The target was the HigA-family addiction module antidote protein from Gammaproteobacteria.

Target sequence: MMIHEPLHPGVILKDVLIDGTGLSISEAADRLGITRTTLSRLLNQHAGISPEMALRLSRFLNTSIDMWINLQSQYDIWNVKQNATNINIIPLERNVV

Starting nanobody, numbered sequentially along the chain: QVQLQESGGGLVQAGGSLRLSCAKSGRTYDVNVVGWFRQAPGKEREFVAAILWFSGYTNYADSVKGRFTILRDKGMNTAYLQMNSLEPEDTAVYYCAAANVLGGGVEGYEFWGQGTQVTVSS

This is the structural model for those sequences.
Amino acid sequence: MMIHEPLHPGVILKDVLIDGTGLSISEAADRLGITRTTLSRLLNQHAGISPEMALRLSRFLNTSIDMWINLQSQYDIWNVKQNATNINIIPLERNVV
Amino acid sequence: QVQLQESGGGLVQAGGSLRLSCAKSGRTYDVNVVGWFRQAPGKEREFVAAILWFSGYTNYADSVKGRFTILRDKGMNTAYLQMNSLEPEDTAVYYCAAANVLGGGVEGYEFWGQGTQVTVSS
């Protein structure tokens, strides 16, 4: 099953970390051990979820690290495909017979 | 663990409106995405709309923007698809689907309803 247009990881994170818990951005940032500015950039789609951030989120929200990494990867793959019309790569040919 | 039940389908004339409902039951604690898909005869199932459960953030397929609205009522554990300005091309079986990000990946919807038929006559 492919998601046609995945939401940016920051939108989903805001939903579960802020809207689903009632925490302020400042409270969540303190709990994650990061600055409010760092968290705000992530929630406002100005940054992606790094492996270190995925670790922090996994420990705070009791999820796997892979969940956050996969969320970010799905968005990045979709985004690249939207901009791929100018990427023309001829597949590697193996010798016939 | 999560059951989805669609309702509200039927026959409607072009230009008319319908509202579909999707009731969630079972272990819905972790469900944070609800979506609508549709499948016309002889076609592949296609995305229509989705809503993030806690914030209410929505996303729509281009073909339905401005005509369809996805909504949810957290207290009733129910999502809705308001379909306005219906066209014969909207004729399809409409499916409700759900996913969670806290218990698994977001790459696909894990739970599906049985579908409800929408038929738009000219």
């Amino acid at each position: 099953m492919m998601i046609h247009e995945p939401l940016h990881p920051g939108v989903i994170l805001k939903d579960v970390l802020i809207d689903g818990t009632g925490l302020s951005i400042s409270e969540a940032a303190d709990r994650l051990g990061i600055t409010r500015t760092t968290l705000s950039r992530l929630l406002n789609q100005h940054a992606g979820i790094s492996p270190e951030m995925a670790l922090r989120l996994s420990r705070f929200l009791n999820t796997s690290i892979d969940m956050w990494i996969n969320l970010q990867s799905q968005y990045d793959i979709w985004n690249v495909k939207q901009n791929a019309t100018n990427i023309n790569i001829i597949p590697l040919e193996r010798n016939v017979v | 663990q999560v059951q989805l039940q669609e309702s509200g389908g039927g026959l409607v004339q072009a230009g008319g409106s319908l509202r579909l409902s999707c009731a969630k039951s079972g272990r819905t604690y972790d469900v944070n995405v609800v979506g609508w898909f549709r499948q016309a005869p002889g076609k592949e199932r296609e995305f229509v709309a989705a809503i993030l459960w806690f914030s209410g953030y929505t996303n729509y397929a281009d073909s339905v923007k401005g005509r369809f609205t996805i909504l949810r009522d957290k207290g009733m554990n129910t999502a809705y698809l308001q379909m306005n300005s219906l066209e014969p091309e909207d004729t399809a079986v409409y499916y409700c689907a759900a996913a969670n990000v806290l218990g698994g990946g977001v790459e696909g919807y894990e739970f599906w309803g049985q579908g409800t038929q929408v038929t738009v006559s000219s």

All structures and mutation effects were inferred from computational predictions, not measured.

Trial 1 introduced F54→T and Y57→W into CDR2 of the starting nanobody, which had no reliable placement on the target and thus no assignable contacts. The variant ranked worse. Its placement was also uncertain, leaving the result unexplained.

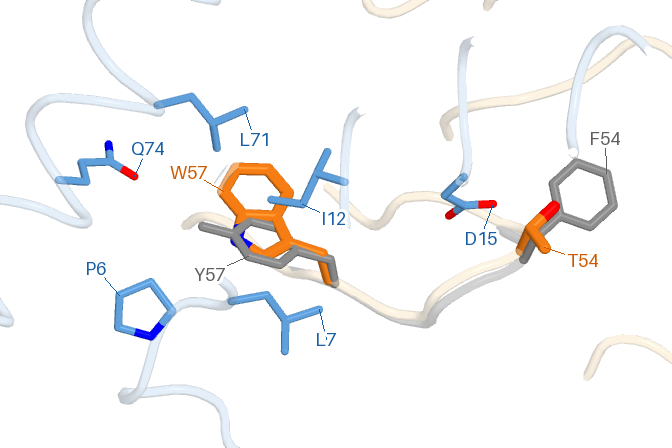
F54→T and Y57→W near target L7, I12 and D15, with the old binder overlaid on the new pose (old side chains gray, new orange, target residues blue). Each close-up shows one of several predicted models, with close polar atoms joined by dashes; the text goes by what most predictions agree on, which may be fewer bonds.

Trial 2, again from the unplaced starting design, combined L52→K and F54→W in CDR2 with G104→D and G108→T in CDR3. This was a poorer predicted binder, and no dependable contacts emerged to suggest why.

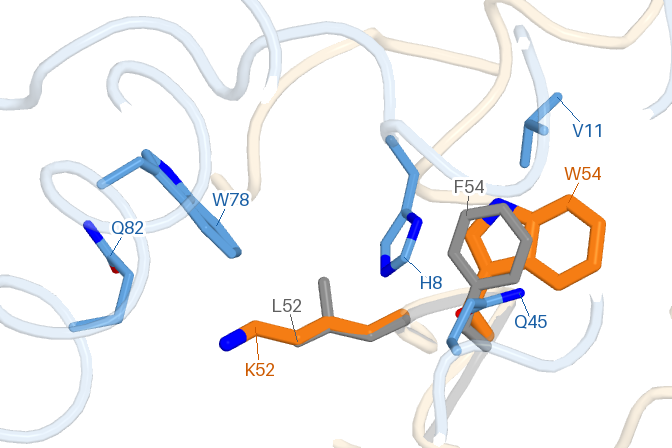
L52→K and F54→W near target H8, V11 and W78, with the old binder overlaid on the new pose.

Trial 3 made V101→L, G105→D and E107→P in the starting CDR3. The modelled interface improved, and this design became the baseline for further mutations. In the now well-defined complex, L101 lay against target I12, while P107 rested on target N70, L71 and Q74, with a backbone hydrogen bond to the last. D105 hydrogen-bonded to target S64 and made backbone hydrogen bonds with M67 and N70, despite lying against the like-charged D66. Removing a glycine and adding a proline may have stiffened the loop, although no single mutation could be credited.

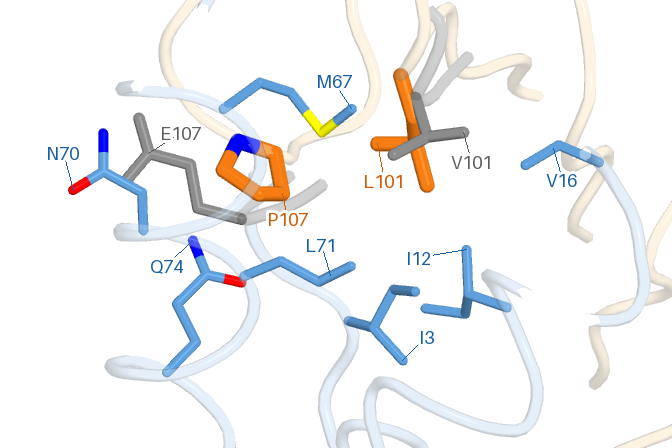
V101→L and E107→P with target I12, N70, L71 and Q74.

Trial 4 tested S55→H, Y57→W, D105→Y and P107→F. S55 had hydrogen-bonded to target D15, Y57 had covered target L7 and V11, and the CDR3 pair had made the contacts just described. The variant ranked far worse and could no longer be placed reliably. Four larger rings plausibly crowded the interface while removing polar bonds.

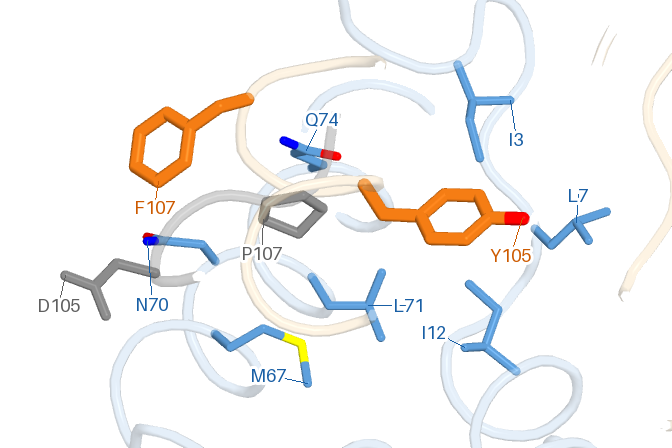
D105→Y and P107→F overlaid on the earlier pose, near target M67, N70, L71 and Q74.

In trial 5, the mutations were L102→I and G108→E in CDR3. L102 had contacted target V16 and T63, whereas G108 only grazed target M1. The pair was predicted to stabilize the complex and was carried forward. I102 additionally reached target M67 and W68, while E108 merely brushed the target's first residues. Broader hydrophobic packing may have outweighed the loss of backbone hydrogen bonds from G104 to target S64 and from P107 to target Q74.

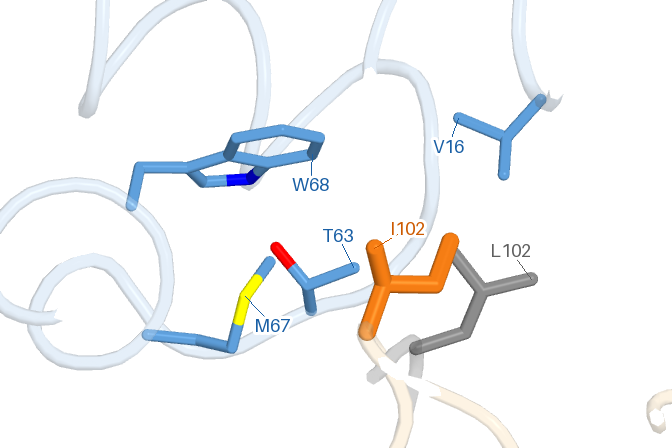
L102→I with target V16, T63, M67 and W68.

Trial 6 paired Y57→H, at the contact with target L7 and V11, with P107→T, at the contact with target N70, L71 and Q74. The result was a far poorer predicted binder with no trustworthy pose. Losing proline's rigid ring may have loosened CDR3 against the target helix, though the two mutations were not separated.

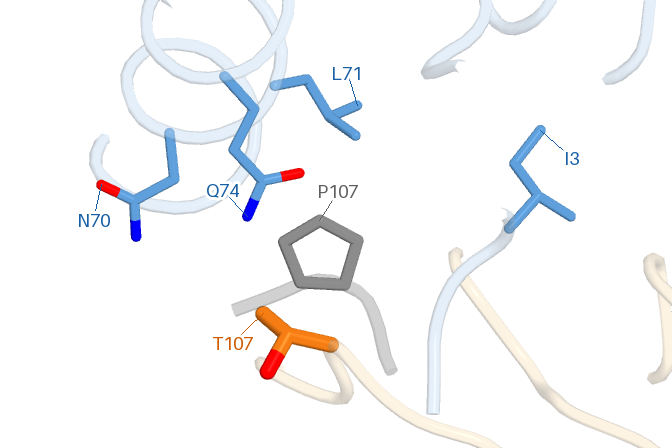
P107→T with target I3, N70, L71 and Q74.

Trial 7 introduced F54→D and Y109→F. F54 had lain across target D15, D19 and G20, with a backbone hydrogen bond to D15; Y109, in CDR3, had touched target I3 and bonded backbone to backbone with M1. The modelled interface deteriorated. F109 preserved the tyrosine's contacts, but D54 lost the bond and packing with target D15 and put a negative charge beside it, making repulsion a likely contributor.

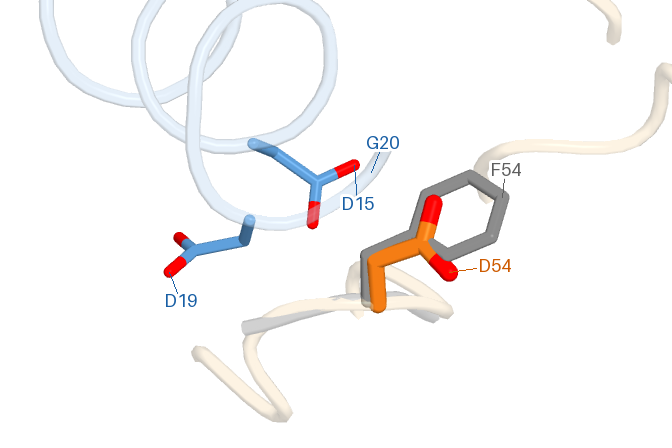
F54→D with target D15, D19 and G20.

Trial 8 made D105→Y and P107→Y, replacing the aspartate bonded to target S64 and N70 and the proline seated on target N70, L71 and Q74. These mutations were predicted to destabilize the complex. Y105 found no consistent partner, and Y107 settled on target I12 and L71. Binder V106 gained packing on target M67 and L71, but binder N59 and Y109 lost theirs on target L7 and I3, respectively, suggesting that the bulky rings disturbed the wider fit.

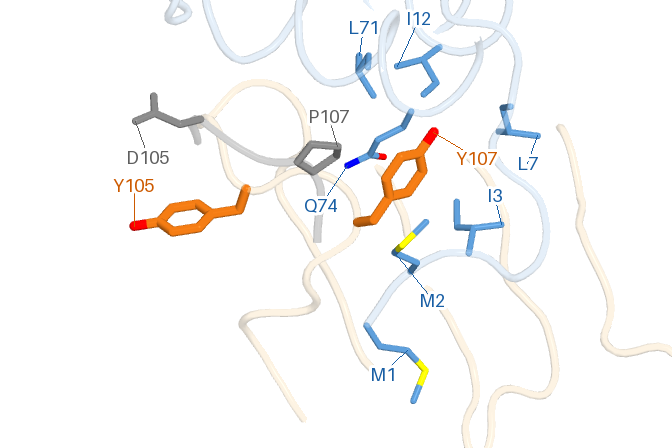
D105→Y and P107→Y with target I3, L7, I12 and L71.

Trial 9 combined A99→L, at a CDR3 position without persistent target contact, with Y109→F, beside target M1 and I3. The variant ranked better and became the baseline. L99 still had no steady partner, and F109 packed against target M1. Elsewhere, binder G104 and D105 regained backbone hydrogen bonds to target S64 and M67, respectively; L101 exchanged target I12 for M67, and I102 left target V16. The benefit may therefore have come indirectly, through the shape of the loop.

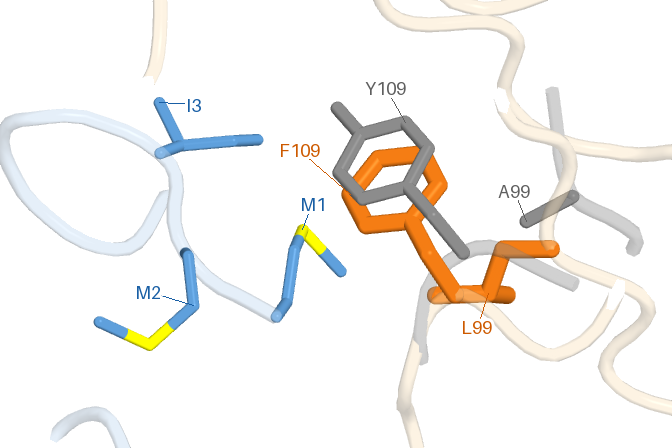
A99→L and Y109→F with target M1, M2 and I3.

In trial 10, Y57→E replaced the ring over target L7 and V11, and D105→L replaced the residue bonded to target S64, M67 and N70. The modelled interface deteriorated sharply. E57 scarcely reached target V11, and L105 kept only the backbone bond to target N70. Both seemed chemically mismatched, with a charge facing a nonpolar patch and a hydrocarbon facing a hydrogen-bonding site.

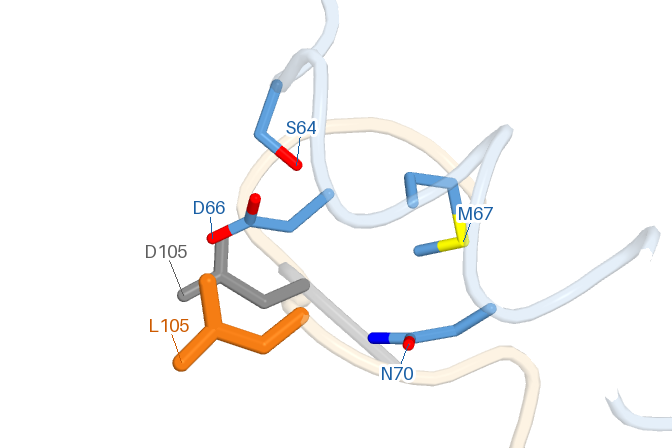
D105→L with target S64, D66, M67 and N70.

Trial 11 tested L52→P and L101→V. L52 had packed against target L7, V11 and D15, and L101 against target M67. A poorer predicted binder resulted. V101 touched target I12, V16, M67 and W68, but P52 lost target V11, and binder D105 no longer leaned on target D66. Proline's shorter reach or its backbone constraint in CDR2 may have outweighed the valine's wider contacts.

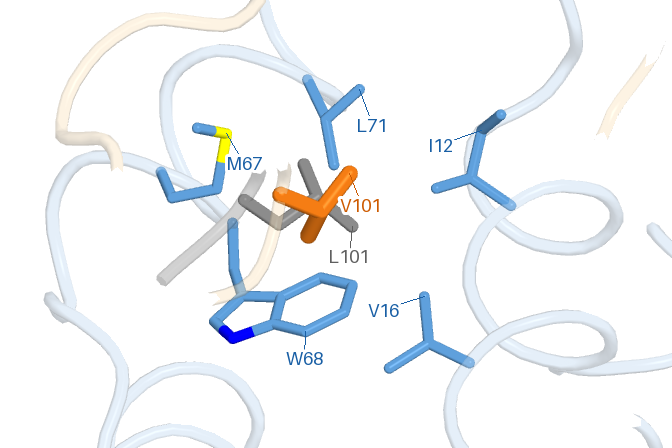
L101→V with target I12, V16, M67 and W68.

Trial 12 made G104→L and V106→E. G104 had formed a backbone hydrogen bond to target S64, and V106 had lightly touched target M67 and N70. The design ranked worse, even though L104 kept that bond and added packing on target M67, and E106 hydrogen-bonded to target N70. These contacts did not explain the result.

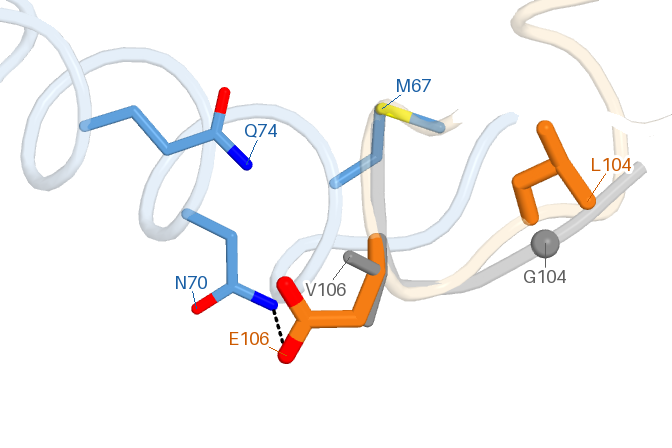
G104→L and V106→E with target M67, N70 and Q74.

Trial 13 introduced Y57→N, opposite target L7 and V11, and D105→F, amid the hydrogen bonds to target S64, M67 and N70. Together they were predicted to destabilize the complex severely. N57 and F105 made only glancing contact with target V11 and M67, respectively, and binder framework residue F47 lost its packing on target I3. As in trial 10, weakening both loops' contacts at once was the probable cause.

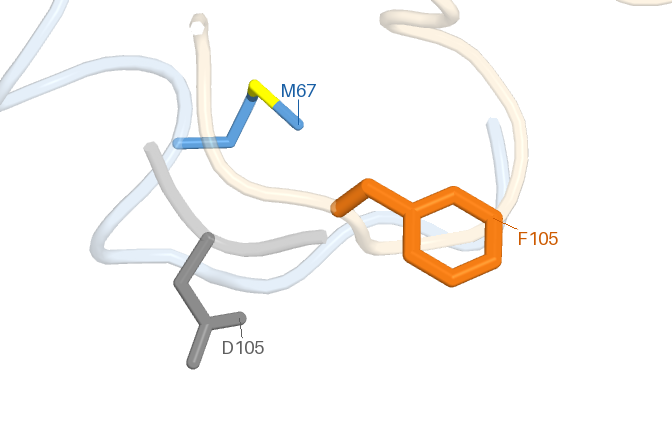
D105→F near target M67, with the old binder overlaid on the new pose.

In trial 14, L52→G changed the leucine resting on target L7, V11 and D15, and E108→K reversed a charge that skimmed target M1. The variant ranked far worse. G52 hardly reached target D15, and K108 remained peripheral. Binder V33 gained contact with target L7, while F47 lost target I3. Removing the leucine probably left a hydrophobic gap, although the charge reversal could have contributed.

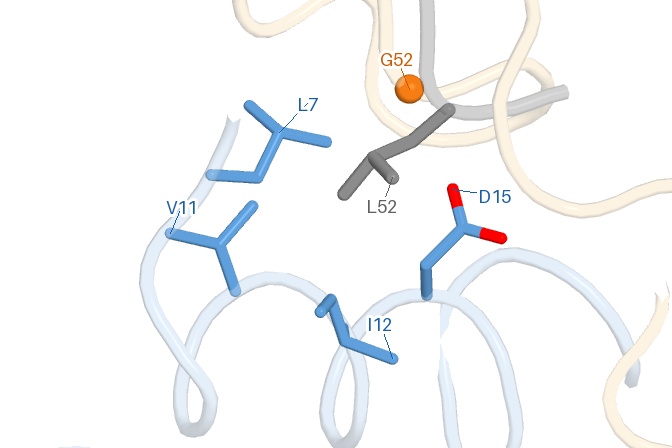
L52→G with target L7, V11, I12 and D15.

Trial 15 combined Y57→H, N100→S, G104→S and V106→T. Y57 had covered target L7 and V11, and G104 had bonded to target S64; N100 and V106 had grazed target M67, the latter also N70. This was a better predicted binder, and all four mutations entered the baseline. Each new residue kept its predecessor's contacts, so the gain had no evident structural explanation. That histidine was accommodated here suggested P107→T had been the main liability in trial 6.

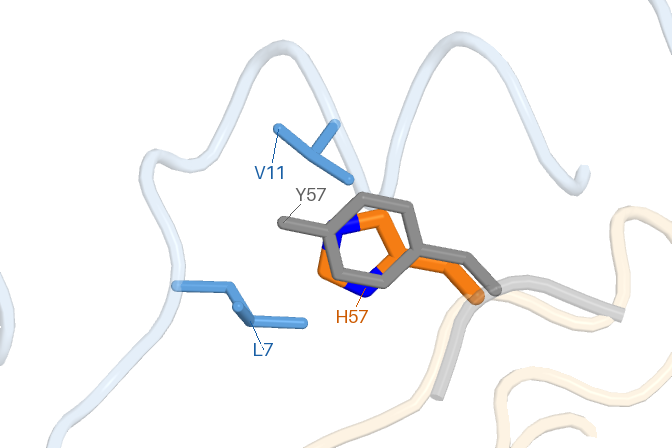
Y57→H with target L7 and V11.

Trial 16 paired W53→Y, at a marginal CDR2 contact with target D15, with F109→W, which replaced the ring on target M1 and I3. The modelled interface deteriorated. Y53 stayed marginal, while W109 kept both contacts and added a backbone hydrogen bond with target M1. Binder L99 reached target I3 and P107 regained its bond to target Q74, but binder N59 lost its hydrogen bond to the backbone of target E5. That loss may have mattered, though the contacts gave no clear explanation.

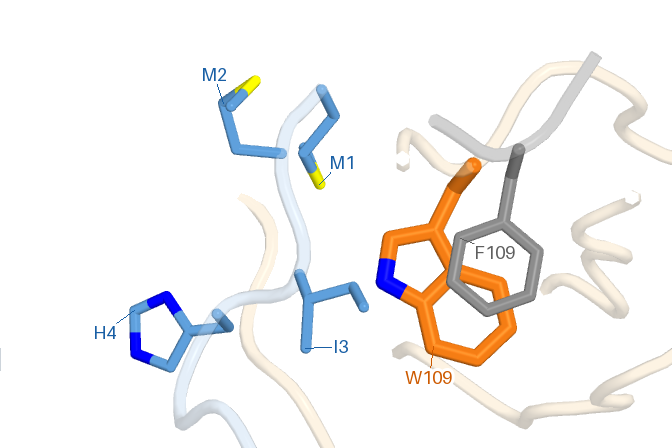
F109→W with target M1, M2, I3 and H4.

Trial 17 made A50→V, F54→K, L101→H and I102→V. F54 had lain on target D15, D19 and G20, and L101 on target V16, M67 and W68; A50 had only brushed target I3, and I102 target L61, N62 and T63. The variant was a far poorer predicted binder and had no reliable placement. A polar histidine in the hydrophobic patch and the loss of the F54 ring were plausible causes, but neither was isolated.

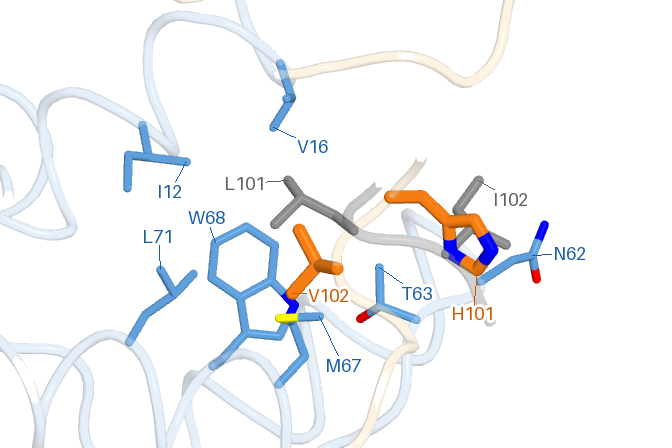
L101→H and I102→V overlaid on the earlier pose, near target V16, T63, M67 and W68.

The best design overall came from trial 15. It ranked far better than the start, had a confidently predicted interface, and carried Y57→H, A99→L, N100→S, V101→L, L102→I, G104→S, G105→D, V106→T, E107→P, G108→E and Y109→F.

Final sequence: QVQLQESGGGLVQAGGSLRLSCAKSGRTYDVNVVGWFRQAPGKEREFVAAILWFSGHTNYADSVKGRFTILRDKGMNTAYLQMNSLEPEDTAVYYCAALSLIGSDTPEFEFWGQGTQVTVSS

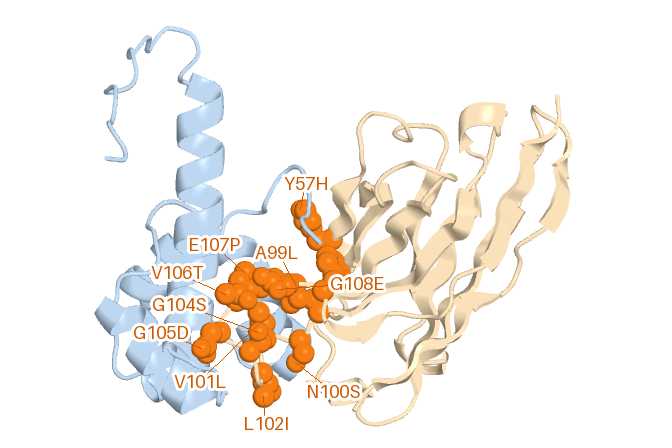
The whole final complex, with the target pale blue, the binder pale orange and side chains that differ from the start as orange spheres.

Against this target, the predictions favored hydrophobic packing flanked by hydrogen bonds. In and beside CDR2, this meant leucine at 52 and a tyrosine or histidine ring at 57 over target L7 and V11, phenylalanine at 54 across target D15, D19 and G20, and small polar S55 and N59 bonding to target D15 and E5, respectively. In CDR3, they favored leucine at 101 against target V16, M67 and W68, a small residue at 104 and aspartate at 105 bonding to target S64, and proline at 107 on the target helix from M67 to Q74. Binder F109 and framework residues F37, R45, F47 and W112 enclosed the target's N-terminus.

The predictions disfavored designs with bulky or nonpolar replacements at binder position 105, loss of proline at 107, glycine or proline at 52, charge at 54, non-aromatic residues at 57, or histidine at 101. Because every trial changed several residues, these preferences were inferences from combinations, and added contacts alone did not reliably make a better predicted binder.